Interviewer: Let's open with the starting design and how it sits. The target is an N-terminal domain-containing protein from Pantoea sp. ICBG 1758, the co-chaperone DjlA, possibly shown as one domain only. The binder is an antibody Fv. Residues are numbered straight along each chain.
Target sequence: MRVSDLTLMEFIARINVMNLALFANGEVNEDLKPAITELIEALDLSEEGRFLCRKLMSRQQAELERDFHTALDQLFFSLEPVADWPNMAHRVQVIYMVLVEEKGELTESEITLAQELAETLALDVDYYLDRTD
Starting design, heavy chain then light chain: VH: EVQLQESGPSLVKPSQTLSLTCSVTGDSITKNFWSWIRKFPGNKLEYMGYISYNGNTYYHPSLKSRISITRDTSKNQYYLQLNSVTTEDTATYYCARGNLDYWGQGTSVTVSS VL: DIVLTQSPATLSVTPGDSVSLSCRASQSVSVLLHWYQQKSHESPRLLIKYESYRASGIPSRFSGSGSGTDFTLSINSVETEDFGMYFCQQLFSLPFTFGGGTKLEIK

The two are predicted to dock like this:
Amino acid sequence: MRVSDLTLMEFIARINVMNLALFANGEVNEDLKPAITELIEALDLSEEGRFLCRKLMSRQQAELERDFHTALDQLFFSLEPVADWPNMAHRVQVIYMVLVEEKGELTESEITLAQELAETLALDVDYYLDRTD
Amino acid sequence: EVQLQESGPSLVKPSQTLSLTCSVTGDSITKNFWSWIRKFPGNKLEYMGYISYNGNTYYHPSLKSRISITRDTSKNQYYLQLNSVTTEDTATYYCARGNLDYWGQGTSVTVSS
Amino acid sequence: DIVLTQSPATLSVTPGDSVSLSCRASQSVSVLLHWYQQKSHESPRLLIKYESYRASGIPSRFSGSGSGTDFTLSINSVETEDFGMYFCQQLFSLPFTFGGGTKLEIK
Repeated sequence: MRVSDLTLMEFIARINVMNLALFANGEVNEDLKPAITELIEALDLSEEGRFLCRKLMSRQQAELERDFHTALDQLFFSLEPVADWPNMAHRVQVIYMVLVEEKGELTESEITLAQELAETLALDVDYYLDRTD
Repeated sequence: EVQLQESGPSLVKPSQTLSLTCSVTGDSITKNFWSWIRKFPGNKLEYMGYISYNGNTYYHPSLKSRISITRDTSKNQYYLQLNSVTTEDTATYYCARGNLDYWGQGTSVTVSS
Repeated sequence: DIVLTQSPATLSVTPGDSVSLSCRASQSVSVLLHWYQQKSHESPRLLIKYESYRASGIPSRFSGSGSGTDFTLSINSVETEDFGMYFCQQLFSLPFTFGGGTKLEIK
């Protein structure tokens, strides 16, 4: 993975929303881990990128387990700059939606977090929630 | 090997514009983002801003009204302009690649009448 | 702006000692913290990326750790070429910010 502000920003944002989806119901959804692994492997990361990915995933998951509300606030704060980049914002929202839709109907928590994510990213959540499968 | 070299005046008068050039060899400025950082007397470092691989810029909010970062891809150079300087702008100015893995040697700039 | 507070300001040691330098962030910066060394008459040199990933060519006596707000650079068995200034830098949010530095000097 090339190292740049824009590349790094999107990479971090993608990891954050994968963890958001993984913990959307308050605890780890083990059923999503294979899909997350697939998304990460598709990135074809360098050694440095794989290190950062593993470190971010591990640190953020530990914080979500320890203090969910605080960790969630920090996660959304880190996403605020993404709103200035609409194409990146769209791609980031899509990753969240694809993951939470993997098992079918969305839970109330998954919908609420989709709404909060779209607000943070300056997106219209109705576009993403009105989709039919 | 990636190398960066700053060039420009070492003395600038107050209210004038500080103009610096960063010459890059060993890498293309169209493949990363490129930063300006300065170190004040007393060892305080300040990140000033960047120009990205596609020409987008970011500027530190405290400098936004006075700073401009531009580039010339045909010369593989990027530039800092800082308008309306005061003695508070006296510093060593560095150019650096991306996540600041390669730095120029730095150029000392004094703002004095 | 995220403030990084480094301590101590000066650390006096004898070559061979093991030392730890502290960097405390005003809010969590996750793992997005770098460490730099700057010796007299030189530009900054990147030592540690992303809290604990050692940059290319950096000796293994340098290591980093952290907790999102509290970060440590460790130097196991300080060598004479290690004396100089050390800075931390966060990459969590713009503007990127640096700590005030720790001077490592010979006792």
Where does the binder touch?

Designer: Mostly along target helices, through its light chain. In CDR-L1, light-chain Val31 packs against target Lys55, Leu56 and Arg59, and light-chain Leu32 against target Ile12. Light-chain Lys49, a framework residue, forms a salt bridge with target Glu48. In CDR-L2, light-chain Tyr50 hydrogen-bonds to that same Glu48 and packs on target Leu52, light-chain Glu51 pairs with target Lys55 and Arg59, and light-chain Tyr53 rests on target Glu48 and Phe51. Light-chain Phe92, in CDR-L3, covers target Phe77 and Ser78. The heavy chain offers heavy-chain Asn56, in CDR-H2, against target Trp85, which sits in a loop. Everything we discuss, structures and binding outcomes alike, is computed; nothing here has been measured.

Interviewer: The first step pairs two light-chain mutations, Lys49 to Gln and Leu94 to Phe. If they were the only difference from the working design, would binding remain the same?

Designer: No, it is predicted to decrease, and by a lot, so the starting design stays the working design. Light-chain Lys49 had its salt bridge with target Glu48, while light-chain Leu94, in CDR-L3, had no lasting contact. With both changed, the model finds no placement it trusts. Gln carries no charge, so it cannot replace that salt bridge, which may be part of the trouble, but the pair can't be separated.

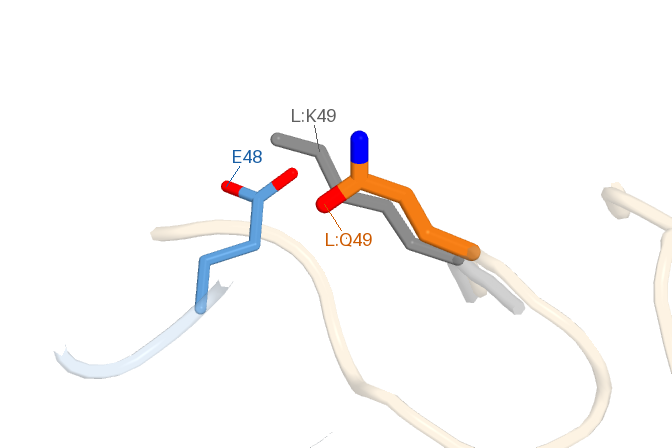
Close-up of light-chain Lys49 to Gln near target Glu48, with the old side chain in gray, the new one in orange and the target in blue; the variant is laid onto the earlier design's pose. Throughout, dashed lines are the polar contacts of just the one model drawn; the text follows the consensus of the predictions, so the two can differ.

Interviewer: Next, heavy-chain Phe33 to Leu, in CDR-H1, with light-chain Ser93 to Gly, in CDR-L3. How do they change affinity for the target?

Designer: Together they probably raise it, by a large margin, and both are carried forward. Neither old side chain held a steady contact. Heavy-chain Leu33 now packs on target Trp85, and light-chain Gly93 just grazes target Phe77. Nearby, heavy-chain Tyr50 also reaches Trp85 and light-chain Leu94 settles on target Pro81. The added nonpolar contact plausibly helps, though credit belongs to the pair.

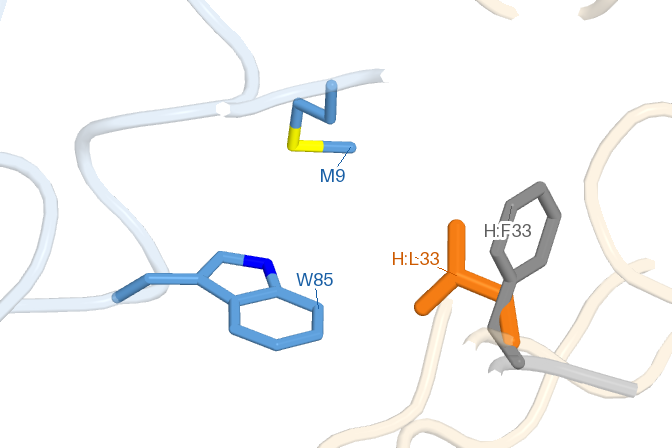
Close-up of heavy-chain Phe33 to Leu with target Met9 and Trp85, the old binder laid onto the new pose.

Interviewer: Then three at once: heavy-chain Asn54 to Ser, heavy-chain Asn56 to Thr and light-chain Tyr53 to Phe. The verdict?

Designer: Detrimental, by prediction, and strongly so; the working design stands. In CDR-H2, heavy-chain Asn54 brushed target Trp85, and the side chain of heavy-chain Asn56 hydrogen-bonded to the backbone of target Asp84. Light-chain Tyr53 packed on target Glu48 and Phe51. The variant has no trustworthy placement, so its new contacts can't be read. Losing the Asn56 hydrogen bond may contribute, but no single mutation can be blamed.

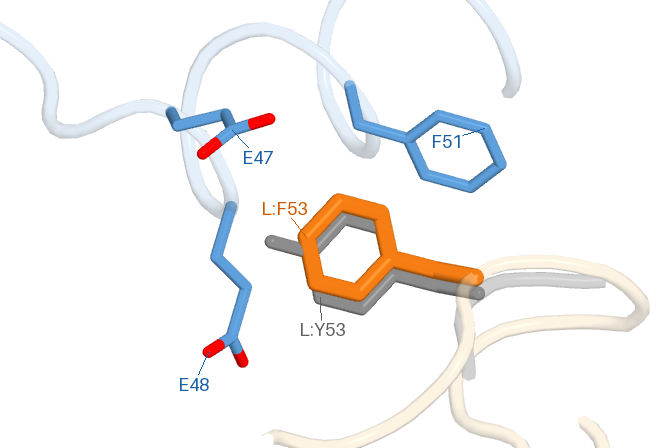
Close-up of light-chain Tyr53 to Phe beside target Glu47, Glu48 and Phe51.

Interviewer: Another trio, all light-chain: Leu32 to Asp, Tyr53 to Arg and Gly93 to Asn. If these were the only difference from the working design, would binding remain the same?

Designer: No, the prediction is a steep decrease, and none is kept. Light-chain Leu32 had packed on target Ile12, light-chain Tyr53 on target Glu48 and Phe51, and light-chain Gly93 had only skimmed target Phe77. Again the model can't place the variant with confidence. A charged Asp is a poor match for nonpolar Ile12, a likely contributor, though the three arrive together.

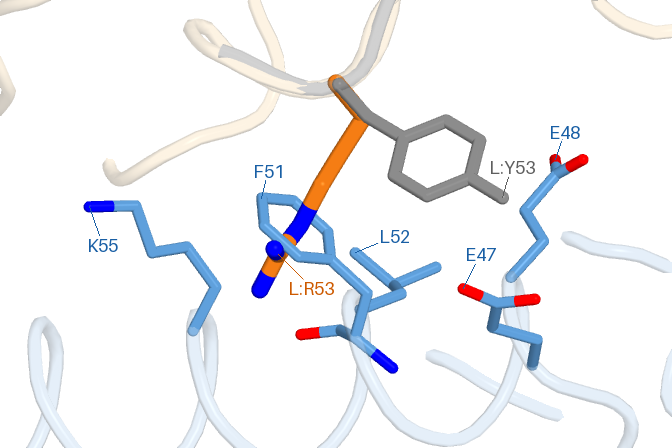
Close-up of light-chain Tyr53 to Arg with target Glu47, Glu48, Phe51, Leu52 and Lys55, the variant laid onto the earlier design's pose.

Interviewer: Now a single mutation, light-chain Leu94 to Arg. How does it change affinity for the target?

Designer: It probably lowers it, so Leu94 remains in the working design. That is surprising from the contacts: light-chain Arg94 keeps the packing on target Pro81 and adds a salt bridge with target Asp84. Nothing in the contacts explains the loss. A new charge pair doesn't guarantee a better prediction.

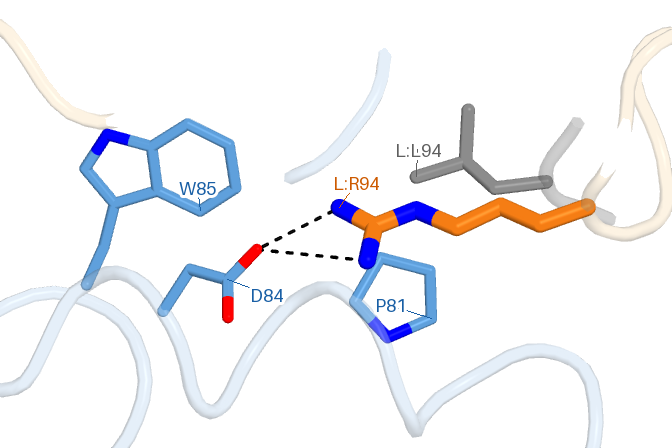
Close-up of light-chain Leu94 to Arg with target Pro81, Asp84 and Trp85.

Interviewer: The same Leu94 to Arg, now joined by light-chain Phe92 to Leu. Verdict?

Designer: Detrimental, with a large predicted drop; both are set aside. Light-chain Phe92 packed on target Gln74, Phe77 and Ser78. Leu92 holds the last two but gives up Gln74, perhaps because it is smaller. Light-chain Arg94 again touches Pro81 and pairs with Asp84. One lost contact seems too little to account for so large a fall.

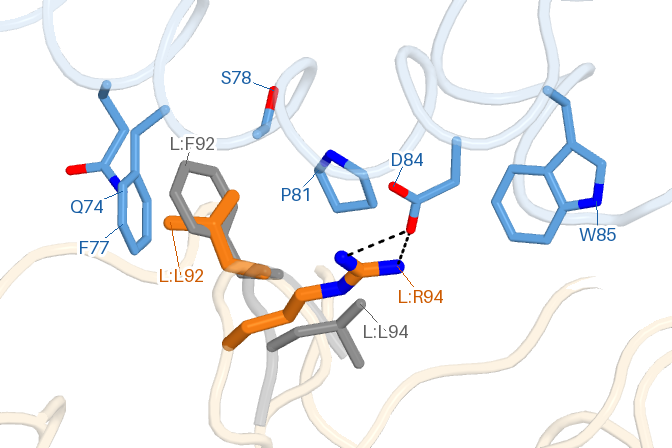
Close-up of light-chain Phe92 to Leu and Leu94 to Arg with target Gln74, Phe77, Ser78, Pro81, Asp84 and Trp85.

Interviewer: Light-chain Phe92 to Leu again, this time with heavy-chain Ser52 to Asp, in CDR-H2. If these were the only difference from the working design, would binding remain the same?

Designer: No, it is expected to decrease, and the working design doesn't change. Heavy-chain Ser52 packed on target Trp85, whereas Asp52 scarcely meets it. Light-chain Leu92 keeps only a glancing contact with target Ser78. Also gone are light-chain Ser28's hydrogen bond to target Glu63, light-chain Tyr50's packing on target Leu8, and a backbone hydrogen bond from light-chain Gly66 to target Arg59. This broad thinning of contacts likely explains the loss, without assigning it to either mutation.

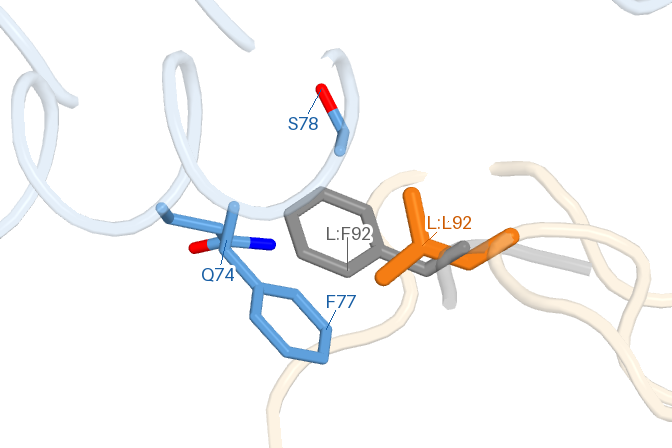
Close-up of light-chain Phe92 to Leu with target Gln74, Phe77 and Ser78.

Interviewer: So take heavy-chain Ser52 to Asp alone. How does it change affinity for the target?

Designer: It probably lowers it, and Ser52 stays. Asp52 again has only a weak contact with target Trp85. Heavy-chain Tyr50 also comes off Trp85, light-chain Tyr50 leaves target Leu8, and light-chain Phe92 loses target Gln74. Those lost packing contacts are the likely reason. In this setting, Asp52 is unfavorable by itself.

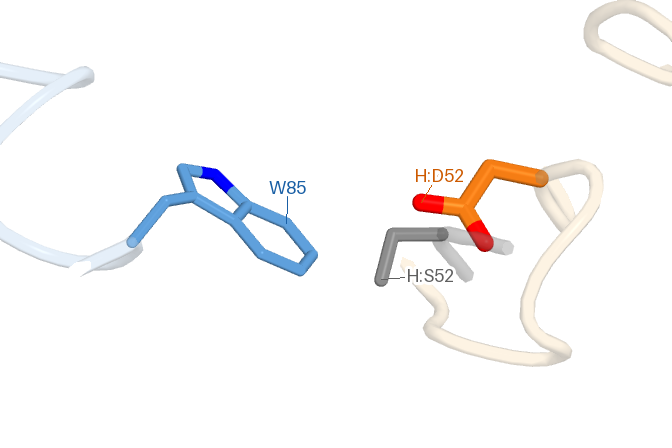
Close-up of heavy-chain Ser52 to Asp beside target Trp85.

Interviewer: Now heavy-chain Ser52 to Asp, heavy-chain Tyr53 to His and light-chain Leu94 to Arg together. Verdict?

Designer: Beneficial, according to the prediction, and all three enter the working design. Heavy-chain Asp52 lightly touches target Thr7 and Trp85. Heavy-chain Tyr53, also in CDR-H2, had packed on those two; His53 only skims target Asp5 and Thr7. Light-chain Arg94 packs on target Met9 and Pro81 and forms its salt bridge with target Asp84. That opposite-charge pairing may help here, yet it was also present when Arg94 failed alone. Asp52 failed alone too, and His53 hasn't been isolated, so the gain belongs to the combination.

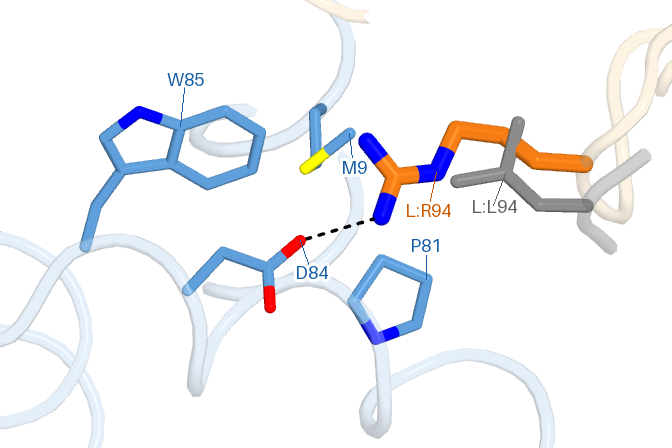
Close-up of light-chain Leu94 to Arg with target Met9, Pro81, Asp84 and Trp85.

Interviewer: On that new working design, light-chain Tyr50 to Leu. If this were the only difference, would binding remain the same?

Designer: No, a large decrease is predicted, and Tyr50 is retained. From CDR-L2, light-chain Tyr50 hydrogen-bonds to target Glu48 and packs on both Glu48 and target Leu52. Leu50 keeps only the Leu52 contact. Leu has no hydroxyl to form a side-chain hydrogen bond, which probably explains much of the cost.

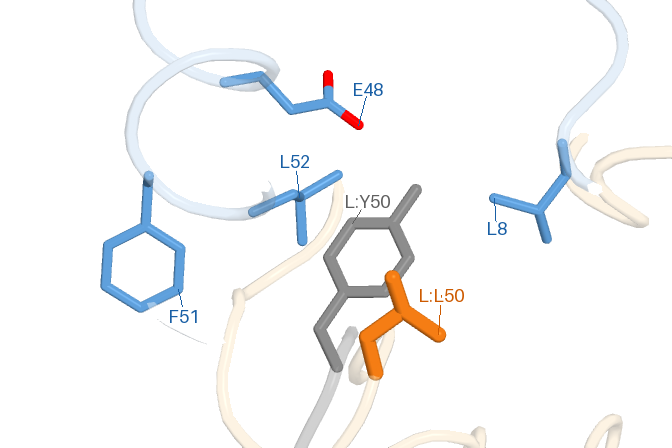
Close-up of light-chain Tyr50 to Leu with target Leu8, Glu48, Phe51 and Leu52.

Interviewer: Light-chain Phe92 to Arg, by itself. How does it change affinity for the target?

Designer: It probably lowers it severely, so Phe92 remains. Phe92 covers target Gln74, Phe77 and Ser78; Arg92 keeps Gln74 alone. Heavy-chain His53 gains packing on target Leu6, without rescuing the prediction. A charged side chain is likely a poor substitute for a nonpolar one beside Phe77.

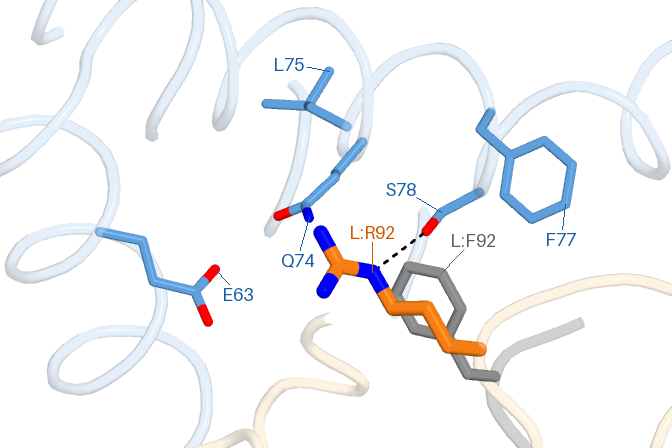
Close-up of light-chain Phe92 to Arg with target Glu63, Gln74, Leu75, Phe77 and Ser78.

Interviewer: Two changes to Phe: heavy-chain Asn56 and light-chain Leu32. Verdict?

Designer: Detrimental, in the model's estimate, and neither is adopted. Yet heavy-chain Phe56 still packs on target Trp85, and light-chain Phe32 holds target Ile12 while adding target Leu56. Light-chain Glu51 also gains packing on target Lys55. The visible loss is light-chain Gly66's backbone hydrogen bond to target Arg59. That alone doesn't clearly explain the result; extra aromatic bulk simply isn't rewarded in this pair.

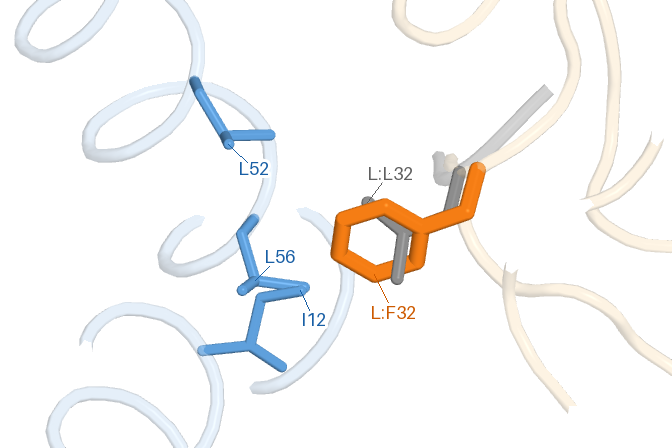
Close-up of light-chain Leu32 to Phe with target Ile12, Leu52 and Leu56.

Interviewer: Back to light-chain Phe92 to Leu, now alone on the current working design. Would binding remain the same?

Designer: No, it is predicted to increase, and Leu92 is carried forward. It still packs on target Gln74, Phe77 and Ser78, so the smaller nonpolar side chain appears sufficient. Heavy-chain Tyr50 gains packing on target Met9, while heavy-chain Asn56 lets go of target Trp85. The same mutation was part of two losing pairs earlier, but on a different background and with different partners.

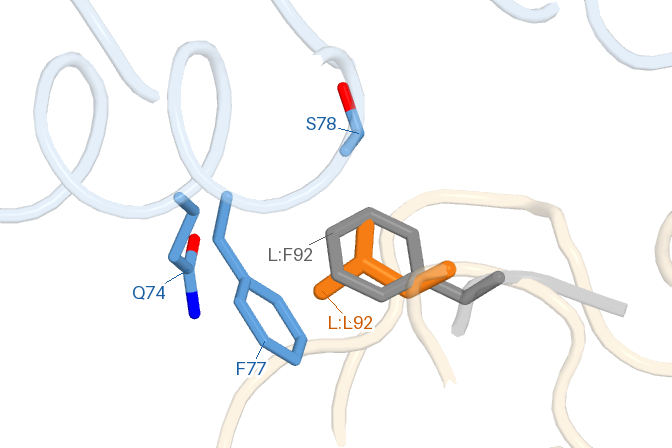
Close-up of light-chain Phe92 to Leu with target Gln74, Phe77 and Ser78.

Interviewer: Heavy-chain Tyr50 to Ser, in CDR-H2. How does it change affinity for the target?

Designer: It probably lowers it, by a large amount, and Tyr50 stays. Tyr50 packs on target Met9; Ser50 has no lasting contact, presumably because it is too small. Hydrogen bonds from heavy-chain Asp52 to target Trp85, light-chain Ser28 to target Glu63 and light-chain Gly66's backbone to target Arg59 disappear as well. Light-chain Leu91 gains target Leu8, which doesn't compensate.

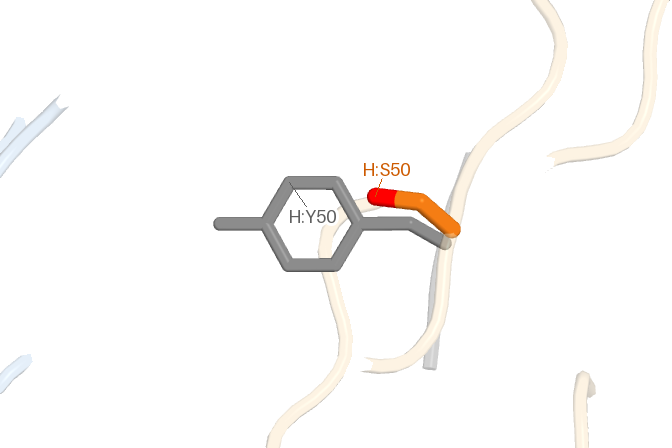
Close-up of heavy-chain Tyr50 to Ser, the old binder laid onto the new pose, with no target residue near enough to be drawn.

Interviewer: Heavy-chain Leu33 to Arg together with heavy-chain Tyr50 to Trp. Verdict?

Designer: Detrimental, with a heavy predicted loss, so the working design keeps both original residues. Heavy-chain Leu33 and Tyr50 each pack on target Met9. With the two replacements, no reliable placement emerges. Charged Arg is a doubtful partner for nonpolar Met9, but Trp50's share of the damage is unknown.

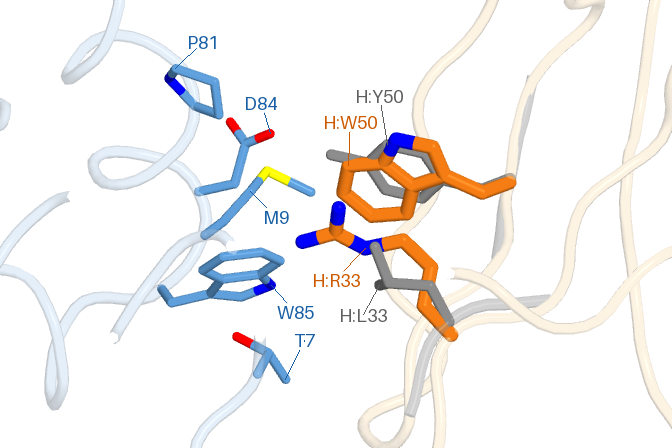
Close-up of heavy-chain Leu33 to Arg and Tyr50 to Trp with target Thr7, Met9, Pro81, Asp84 and Trp85, the variant laid onto the earlier design's pose.

Interviewer: A gentler pair: heavy-chain Leu33 to Met and light-chain Leu92 to Ile. If these were the only difference from the working design, would binding remain the same?

Designer: No, it is predicted to decrease, and both are dropped. Heavy-chain Met33 loses its hold on target Met9, as does heavy-chain Tyr50. Light-chain Ile92 keeps target Gln74 and Ser78 but not Phe77, which light-chain Ile2 now contacts instead. All these side chains are nonpolar, so side-chain shape may matter as well as polarity, though the two mutations remain entangled.

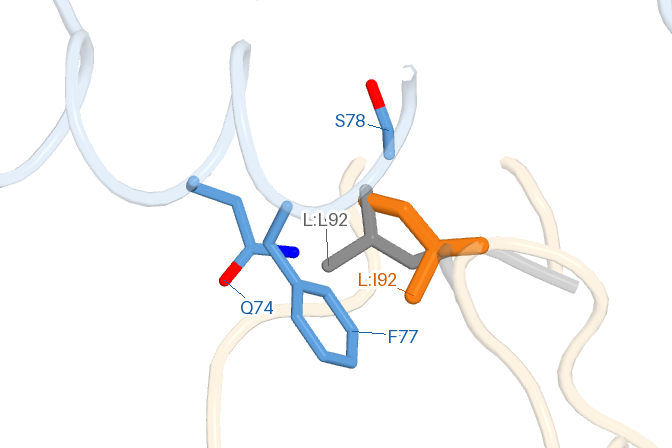
Close-up of light-chain Leu92 to Ile with target Gln74, Phe77 and Ser78.

Interviewer: And heavy-chain Leu33 to Ile with light-chain Arg94 to Asn and light-chain Phe96 to Asn. How do they change affinity for the target?

Designer: They probably lower it greatly, and none is kept. The binder shifts on the target. Heavy-chain Ile33 merely grazes target Thr7 instead of packing on Met9. Light-chain Asn94 keeps target Pro81 but, being neutral, cannot keep the salt bridge with target Asp84, a plausible part of the loss. Light-chain Phe96, in CDR-L3, gives up a faint touch on Met9. Heavy-chain Tyr50's packing on Met9 and the hydrogen bonds from heavy-chain Asp52 to Trp85 and light-chain Ser28 to Glu63 also go. New contacts from light-chain Gln27, Ser52 and Leu91 don't make up for it.

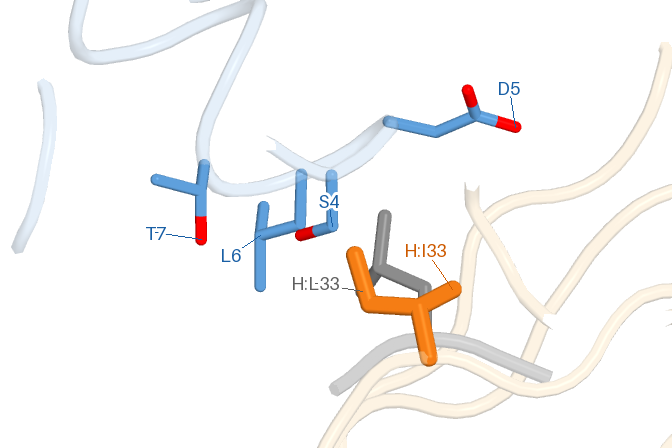
Close-up of heavy-chain Leu33 to Ile with target Ser4, Asp5, Leu6 and Thr7, the old binder laid onto the new pose.

Interviewer: Which design comes out best overall?

Designer: The one formed when light-chain Leu92 joined the working design. Relative to the start, it carries heavy-chain Leu33, Asp52 and His53, and light-chain Leu92, Gly93 and Arg94. Its predicted binding is far better than the starting design's.
Final design, heavy chain then light chain: VH: EVQLQESGPSLVKPSQTLSLTCSVTGDSITKNLWSWIRKFPGNKLEYMGYIDHNGNTYYHPSLKSRISITRDTSKNQYYLQLNSVTTEDTATYYCARGNLDYWGQGTSVTVSS VL: DIVLTQSPATLSVTPGDSVSLSCRASQSVSVLLHWYQQKSHESPRLLIKYESYRASGIPSRFSGSGSGTDFTLSINSVETEDFGMYFCQQLLGRPFTFGGGTKLEIK

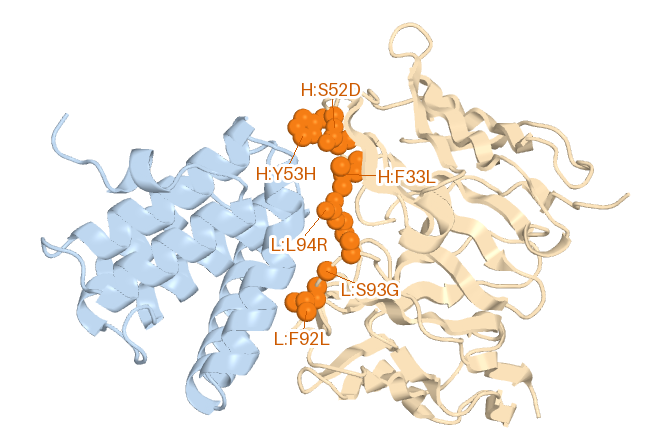
The whole final complex, with the target in pale blue, the binder in pale orange and the side chains that differ from the start as orange spheres.

Interviewer: So what does this target want from a binder?

Designer: The predictions favor a light chain that lies along the helices and a heavy chain that closes over target Met9 and Trp85. The clearest requirements come from single mutations. Light-chain position 50 wants Tyr, for contact and a hydrogen bond at target Glu48; Leu is not enough. Heavy-chain position 50 wants a side chain that reaches Met9, as Tyr does and Ser does not. Light-chain position 92 wants a nonpolar side chain over target Phe77: Phe serves, Leu does better in the later background, and Arg is best avoided.

Other lessons carry more doubt. Heavy-chain position 33 seems to favor Leu, since Arg, Met and Ile all appear in losing combinations. Light-chain Lys49, Leu32 and Tyr53 look worth keeping, but their replacements were never tested alone. Light-chain Glu51 matches the positive charges of target Lys55 and Arg59, though it was never changed. Light-chain Arg94 can pair with target Asp84, and heavy-chain Asp52 can hydrogen-bond to Trp85, yet each is predicted to hurt when introduced alone and to help only in company with heavy-chain His53. The predictions therefore favor judging those three as a set, and avoiding charge beside the nonpolar patches or the loss of charge where a salt bridge already exists.